User: The target is a polymer-forming cytoskeletal family protein from Clostridioides difficile.

Target sequence: MNEELSSLRFDGVGKCKGGIFDNVNISGTGKIEGSVKCSKFDSSGSAKVFGTTECNEFFTSGLSKVEGNILASKVEISGLLRCTGNINSVEIDTNGIINVEGSIKSDIIHGEGYLKANENIDCENVNLSGILECNGFLNCEEVNIKWNF

Starting minibinder: MKKLKKAEQIEEDGKNKIIIILSSKAKNPIKYYREKSSDGTTVEVWPDEEGEGSLRLKKANAVLKIIIEE

Structure prediction before any mutation:
Amino acid sequence: MNEELSSLRFDGVGKCKGGIFDNVNISGTGKIEGSVKCSKFDSSGSAKVFGTTECNEFFTSGLSKVEGNILASKVEISGLLRCTGNINSVEIDTNGIINVEGSIKSDIIHGEGYLKANENIDCENVNLSGILECNGFLNCEEVNIKWNF
Amino acid sequence: MKKLKKAEQIEEDGKNKIIIILSSKAKNPIKYYREKSSDGTTVEVWPDEEGEGSLRLKKANAVLKIIIEE
């Protein structure tokens, strides 16, 4: 059992391999060349992950690109997230742009802005003030979308 | 202000497609739209006053396309 994990922090420009961390914090420009498993992934700058990100909480308030899947209990976005794979979560809270080339599966999606999946969306509840785009099948118990532009 | 220009649900081969078009140039805007498909997908769209609007889906199993026109 690994009882203690180190954290990964970029405050300027940095690059590293993937791995298993406690927390990942990127406030500058960070490039992670491989998959990441952590408790909390938090990017307030520019982050690029070349692999899957698996965590409990995934936060971004800047620009994040994940070339792989996102597996997280909570995804919270207030900038731009581009995911080339799938998002699998319990809750997605957005106040920005989420663009997923694959599918989105979550119990709850709520917030504001623009959410796009190029494949399916499977969800229990969507509450979005803005635009929802699903190029595949939307399977959802309830969707509420408001627009006021 | 965007108004509801088009709302429809089309069933083809057991698949639902929902098309919503919002436009500031809608000449005869739709004030309310509701449809229920044979598989139970329910679409409800109502433009609120002053250019706000709402879309509600229940038991959705559909391709959804929302188009915002100039």
């Amino acid at each position: 059992m690994n009882e203690e994990l180190s954290s990964l922090r970029f405050d300027g420009v940095g690059k590293c391999k993937g791995g298993i961390f406690d927390n990942v914090n990127i406030s500058g420009t960070g490039k992670i060349e491989g998959s990441v498993k952590c408790s909390k992934f938090d990017s307030s700058g520019s982050a690029k992950v070349f692999g899957t990100t698996e965590c409990n909480e995934f936060f971004t308030s800047g620009l994040s690109k994940v070339e792989g899947n996102i597996l997280a209990s909570k995804v919270e976005i207030s900038g731009l997230l581009r995911c080339t794979g799938n998002i699998n979560s319990v809750e997605i809270d957005t106040n920005g742009i989420i663009n997923v080339e694959g599918s989105i599966k979550s119990d709850i999606i709520h917030g504001e802005g623009y959410l796009k999946a190029n494949e399916n969306i499977d969800c229990e509840n969507v509450n979005l003030s803005g635009i929802l785009e699903c190029n595949g099948f939307l399977n959802c118990e309830e969707v509420n979308i408001k627009w006021n532009f | 202000m965007k108004k509801l220009k088009k709302a429809e649900q089309i069933e083809e081969d057991g698949k639902n497609k929902i098309i919503i078009i919002l436009s500031s140039k809608a000449k005869n805007p739709i004030k309310y739209y509701r449809e229920k498909s044979s598989d139970g997908t329910t679409v409800e769209v109502w433009p609120d006053e002053e250019g706000e609007g709402s879309l509600r889906l229940k038991k959705a199993n559909a391709v959804l396309k929302i188009i915002i026109e100039e």

All structures and binding changes here are computed predictions, not laboratory measurements.

Binder L55 packs against target I145 and W147, and the backbones of L55 and A60 hydrogen-bond to target I145 and C140, respectively. What's the verdict on L to A at position 55 with A to K at 60?

Expert: Unfavourable, with far weaker predicted binding. No reliable pose emerges. Alanine may strip away hydrophobic packing, or lysine may crowd position 60. The starting sequence remains the working design.

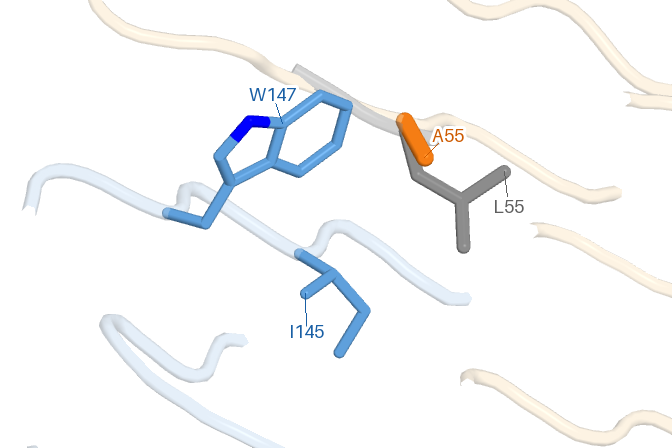
L to A at 55 beside target I145 and W147, with the old side chain gray, the new orange and target residues blue. The close-ups each come from a single predicted structure, whose polar contacts are dashed; the discussion ignores those that don't recur across predictions.

User: Binder G53 has a backbone bond to target W147, while L57 bonds to and rests against target V143. Do G to V at position 53 and L to I at 57 strengthen, weaken or preserve binding?

Expert: They strengthen it greatly, by this estimate, and both enter the working design. The backbone bonds persist, and binder V53 and I66 now pack against target W147, while binder positions 45, 52 and 57 lose packing. Valine plausibly helps by favouring a strand and covering the tryptophan ring, though neither replacement is isolated.

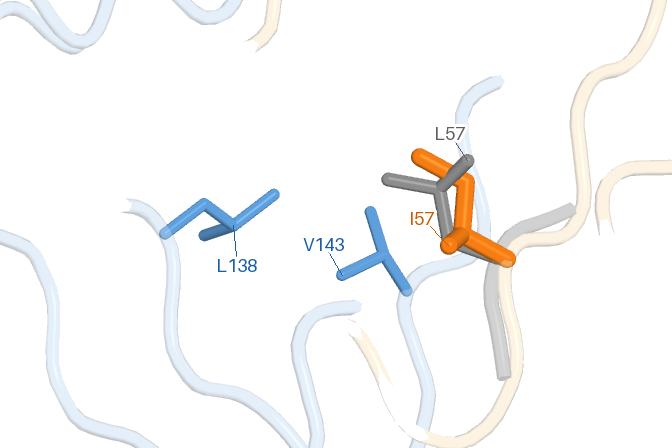
L to I at 57 beside target L138 and V143.

User: Binder K65 has no lasting target contact, and I66 touches target W147. True or false: K to H at position 65 with I to T at 66 would outperform the working design.

Expert: False, it is predicted to underperform, so neither is kept. Binder T66 still touches target W147, joined by binder I20. The contacts don't explain the decline.

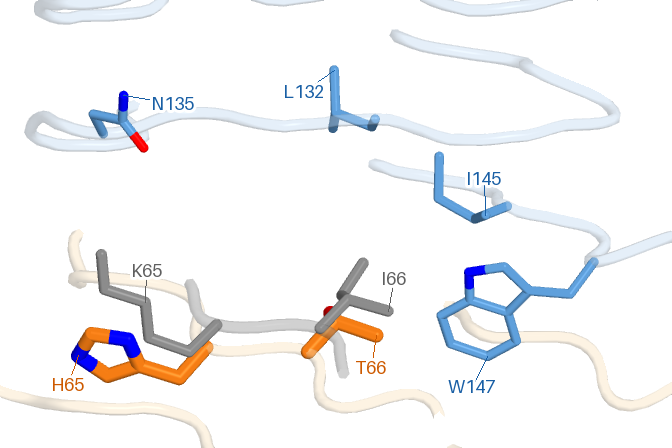
K to H at 65 and I to T at 66, with target L132, N135, I145 and W147.

User: Binder K2 touches target F149, and I68 touches target I131 and F149. Binder E52 and S54 only graze the target around K146. With K to L at position 2, E to D at 52, S to N at 54 and I to F at 68, does the binder become less sticky?

Expert: No, it is predicted to become stickier, and all four carry forward. Binder D52 forms a salt bridge with target K146 and meets target N148. Binder F68 lies against target W147 and F149, L2 keeps the F149 contact, and N54 remains marginal. Charge pairing and hydrophobic packing could both contribute.

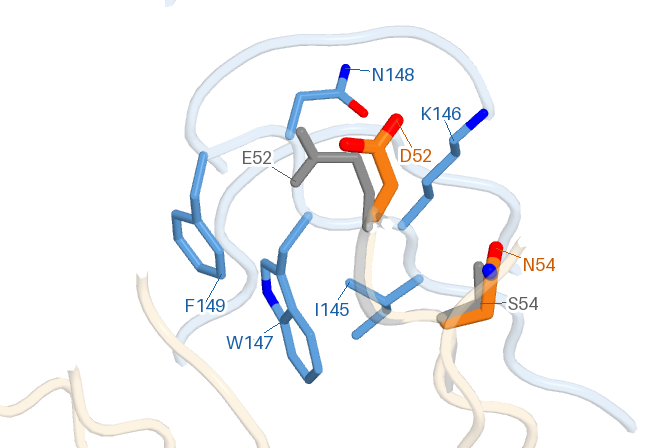
E to D at 52 and S to N at 54, along target I145 through F149.

User: Binder Q9 has no consistent target contact, and A62 has a backbone bond to target L138. What's the verdict on Q to F at position 9 with A to V at 62?

Expert: Favourable: predicted binding improves, and both join the working design. Neither position gains a contact. Elsewhere, binder F68 reaches target I131, while binder L22 and A60 leave target F149 and L138, respectively. The benefit may be indirect, perhaps through steadier binder strands.

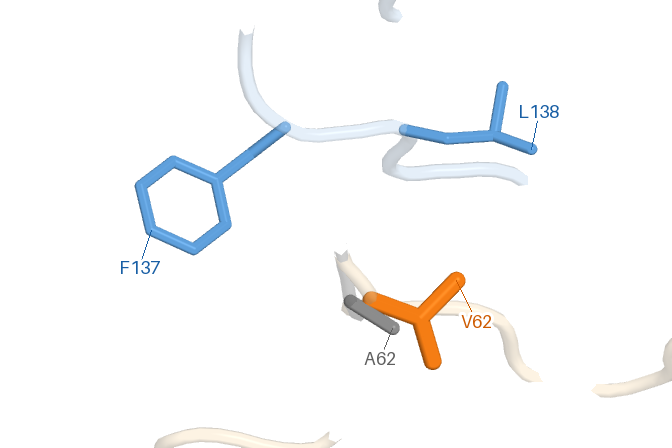
A to V at 62 beside target F137 and L138.

User: Binder R56 salt-bridges target E142 and hydrogen-bonds target N144, and binder K58 rests against E142. What's your best estimate for R to K at position 56 with K to R at 58?

Expert: Binding is preserved, by this estimate, and the working design stands. Both new residues form salt bridges with target E142, possibly offsetting the lost hydrogen bond.

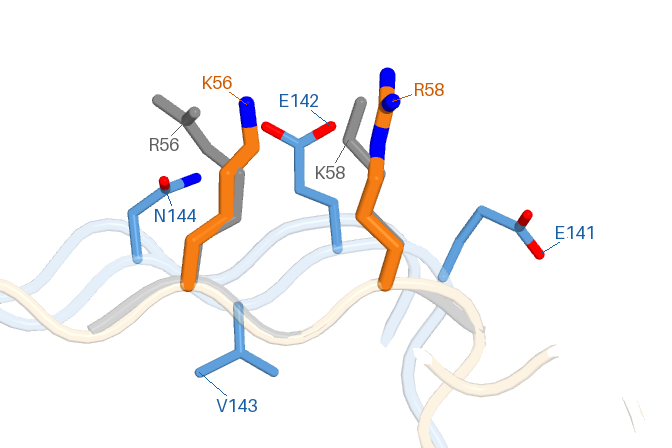
R to K at 56 and K to R at 58, along target E141 through N144.

User: Binder E50 grazes target K146, and K58 touches target E142. True or false: E to K at position 50 with K to R at 58 would outperform the working design.

Expert: False, the predictions tie, so neither is kept. Binder R58 gains a salt bridge to target E142, K50 has no steady partner, and binder D48 loses its bridge to target K146. Gain and loss may cancel, or both may matter little.

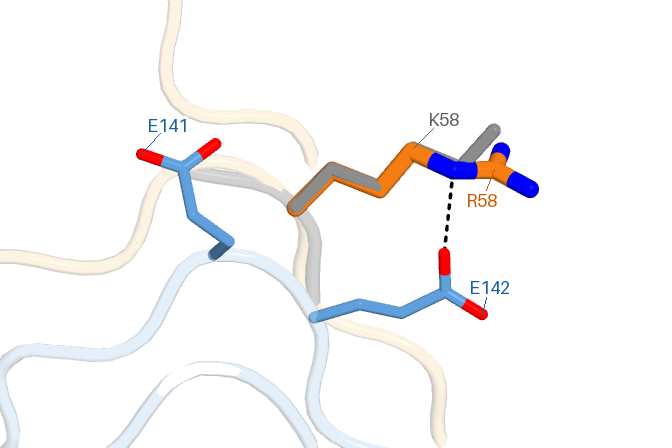
K to R at 58 beside target E141 and E142.

User: Binder K59 has a backbone bond to target E141, and I66 touches target W147. With K to R at position 59 and I to T at 66, is the binder less sticky?

Expert: No, it is modelled as equally sticky, and the working design stays. Both contacts survive. Threonine is tolerated here, so the earlier decline may reflect H65 or that design's different surroundings.

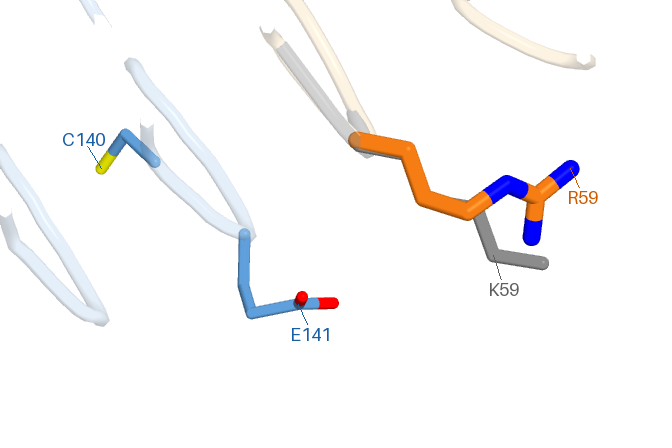
K to R at 59 beside target C140 and E141.

User: Binder L2 touches target F149, E50 grazes target K146, L55 covers target I145 and W147, and V62 bonds to target L138. What's the verdict on L to V at position 2, E to V at 50, L to E at 55 and V to M at 62?

Expert: Unfavourable, with far weaker predicted binding, so the mutant is dropped. It has no dependable pose. Putting glutamate against hydrophobic side chains is a likely cost, though the other replacements may contribute.

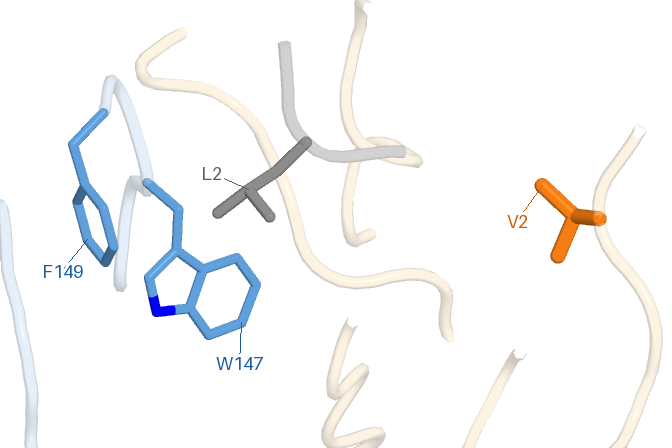
L to V at 2, laid onto the earlier design's pose, beside target W147 and F149.

User: Binder V53 and A60 pack against and share backbone bonds with target W147 and C140, respectively. Do V to W at position 53 and A to T at 60 strengthen, weaken or preserve binding?

Expert: They weaken it greatly, by this estimate, and are discarded. Those contacts remain, and binder T60 and N61 even add packing against target L138 and N139, respectively. Contacts alone don't account for the drop, but the bulkier side chains might strain the fit.

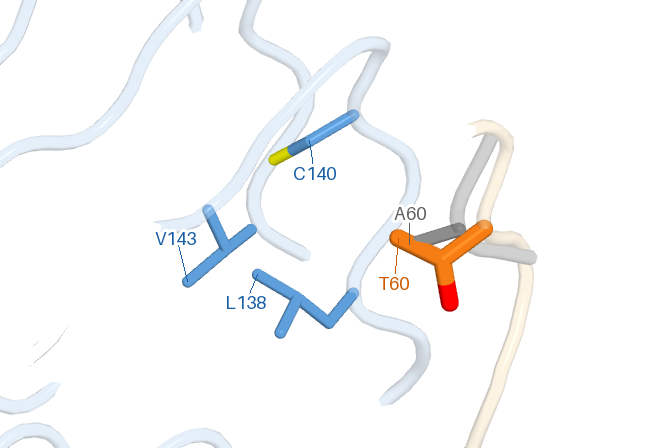
A to T at 60 beside target L138, C140 and V143.

User: Binder I21 has no regular target partner, and K58 touches target E142. True or false: I to V at position 21 with K to R at 58 would outperform the working design.

Expert: False, the two are expected to tie, and nothing carries forward. Binder V21 still lacks a partner, and R58 again bridges to target E142. That may add little because binder R56 already pairs with this charge.

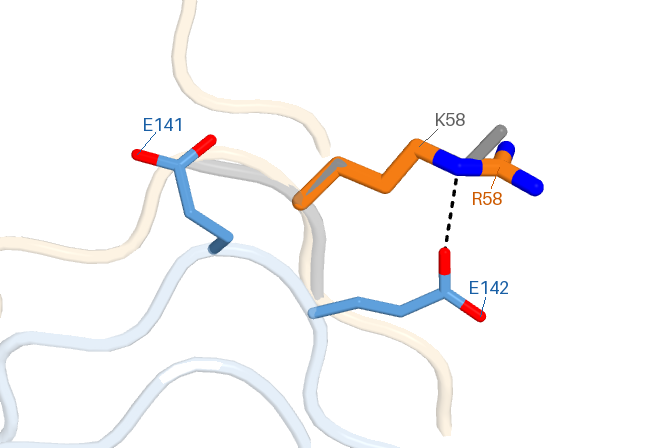
K to R at 58 near target E141 and E142.

User: Binder K58 touches target E142, and K59 bonds to target E141. With K to R at both positions, does the binder become less sticky?

Expert: No, equally sticky in the prediction, so the lysines stay. The bridge from binder R58 to target E142 recurs, and R59 keeps the backbone bond, which needs no particular side chain.

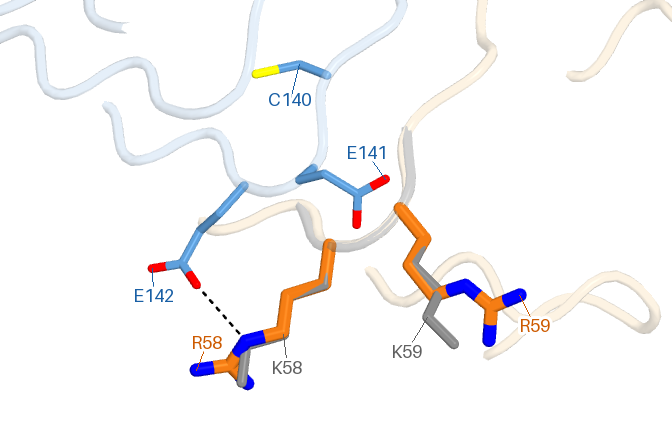
K to R at 58 and 59, beside target C140, E141 and E142.

User: Binder K59 bonds to target E141, and F68 meets target I131, W147 and F149. What's the verdict on K to R at position 59 with F to I at 68?

Expert: Neutral. Predicted binding is unchanged, as is the working design. Binder R59 keeps its bond, and I68 holds target I131 and F149, though binder positions 20 and 68 lose target W147. An aromatic ring seems optional at 68.

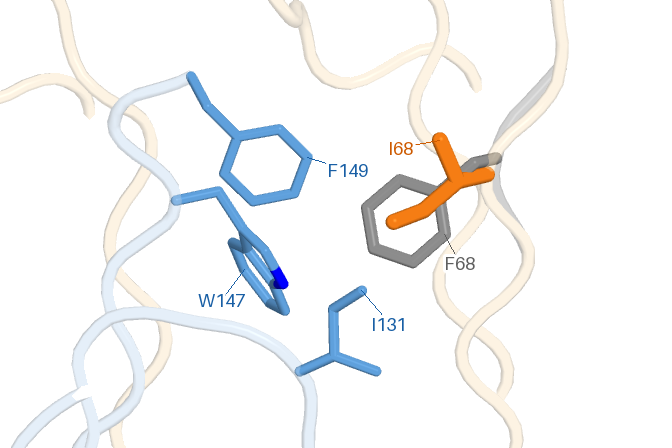
F to I at 68 beside target I131, W147 and F149.

User: Binder R56 engages target E142 and N144, and K59 bonds to target E141. What's your best estimate for R to K at position 56 with K to R at 59?

Expert: Binding is preserved, by this estimate, and neither is adopted. Binder R59 retains its bond. Binder K56 keeps the salt bridge and touches target N144 without hydrogen-bonding, suggesting that bond is dispensable.

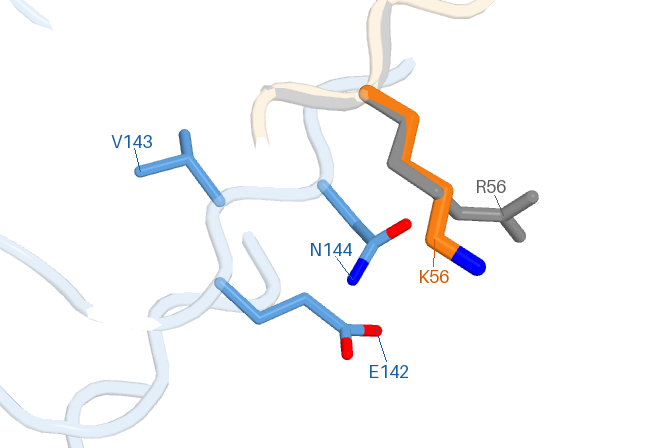
R to K at 56 beside target E142, V143 and N144.

User: Binder I57 has a backbone bond to target V143, and N61 skims target F137 through N139. True or false: I to L at position 57 with N to L at 61 would outperform the working design.

Expert: False, a tie is predicted, so the working design holds. Binder L57 adds packing against target V143, and L61 against target F137 and N139, while A60 stops packing against target C140. Leucine's tolerance at 57 hints that V53 drove the earlier large gain.

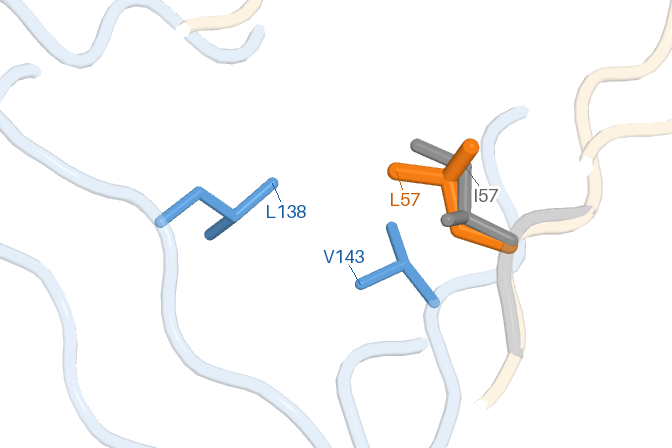
I to L at 57 beside target L138 and V143.

User: Binder V53 bonds to and covers target W147, and V62 bonds to target L138. With V to L at position 53 and V to A at 62, is the binder less sticky?

Expert: No, it is computed to be equally sticky, and both valines stay. Those contacts persist. Binder A60 and N61 pick up target L138 and F137, respectively, while binder I20 loses target W147. Leucine apparently serves at 53, and valine may be unnecessary at 62.

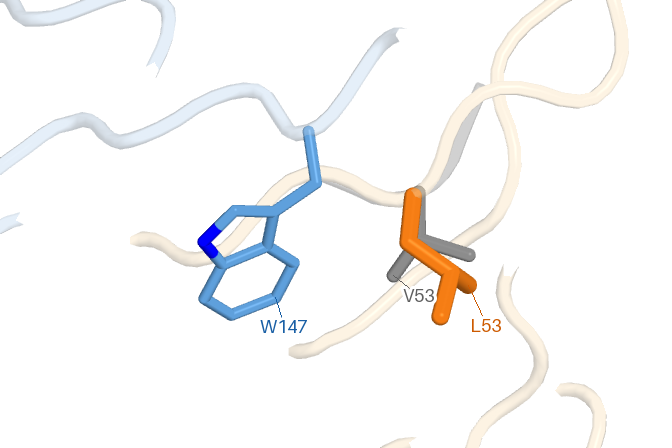
V to L at 53 beside target W147.

User: Binder E50 grazes target K146, N54 rests against it, R56 engages target E142 and N144, and F68 meets target I131, W147 and F149. What's the verdict on E to D at position 50, N to L at 54, R to L at 56 and F to V at 68?

Expert: Unfavourable, with far weaker predicted binding, so none is kept. Binder L54 still meets target K146, but D50 and K58 disengage. Binder L56 touches target E142 without the former polar bonds, and V68 only brushes target F149. Lost charge pairing and hydrophobic cover are both plausible causes.

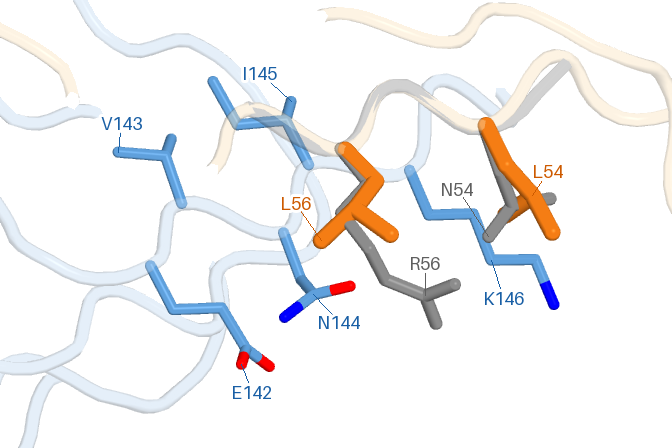
N to L at 54 and R to L at 56, along target E142 through K146.

User: Binder D52 bridges to target K146 and touches target N148, while L55 covers target I145 and W147. Do D to N at position 52 and L to R at 55 strengthen, weaken or preserve binding?

Expert: They weaken it greatly, by this estimate, and are left out. No trustworthy pose appears. Asparagine removes a paired charge, and arginine brings a charge to a hydrophobic patch, so either could hurt.

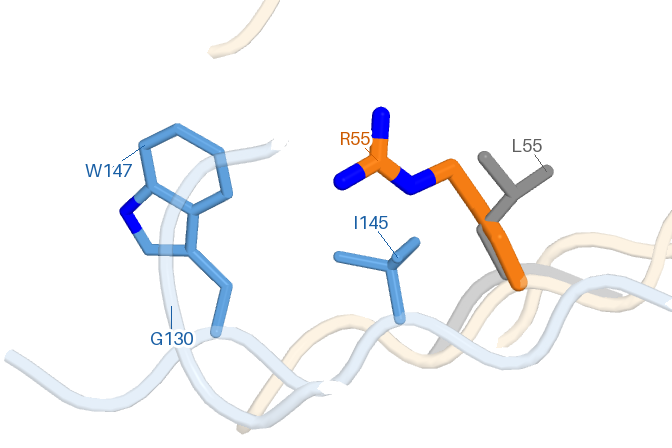
L to R at 55 beside target G130, I145 and W147.

User: Which design is best overall, and what does this target want?

Expert: The working design, carrying L2, F9, D52, V53, N54, I57, V62 and F68, is predicted to bind far better than the start.

Its sequence: MLKLKKAEFIEEDGKNKIIIILSSKAKNPIKYYREKSSDGTTVEVWPDEEGDVNLRIKKANVVLKIIFEE

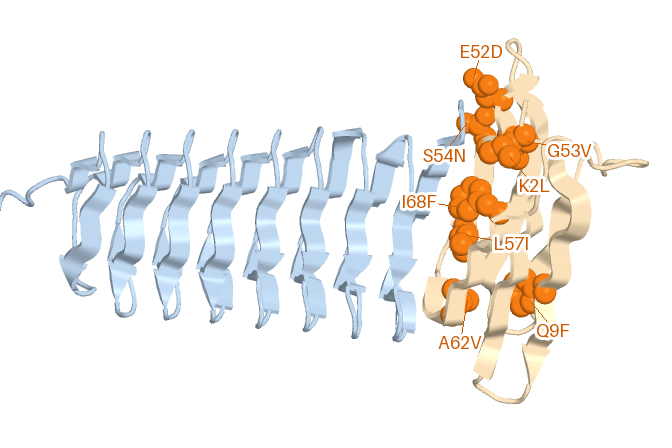
The final complex, with the target pale blue, the binder pale orange and side chains differing from the start as orange spheres.

The predictions favour backbone pairing between binder positions 53, 55, 57, 59, 60 and 62 and the target stretch from L138 to W147. They also favour hydrophobic cover around target W147: leucine at binder 55, valine or leucine at 53, and support from binder I20, L22 and I66. Phenylalanine or isoleucine at binder 68 suits target I131 and F149. For charge pairing, they favour aspartate at binder 52 facing target K146, and arginine or lysine at 56 facing target E142. Arginine at binder 58 or 59 brings no evident gain.

The predictions argue most consistently against alanine or a charge at binder 55. They also caution against W53 with T60, and L56 with V68, though all these replacements come in combinations, so their individual costs remain uncertain.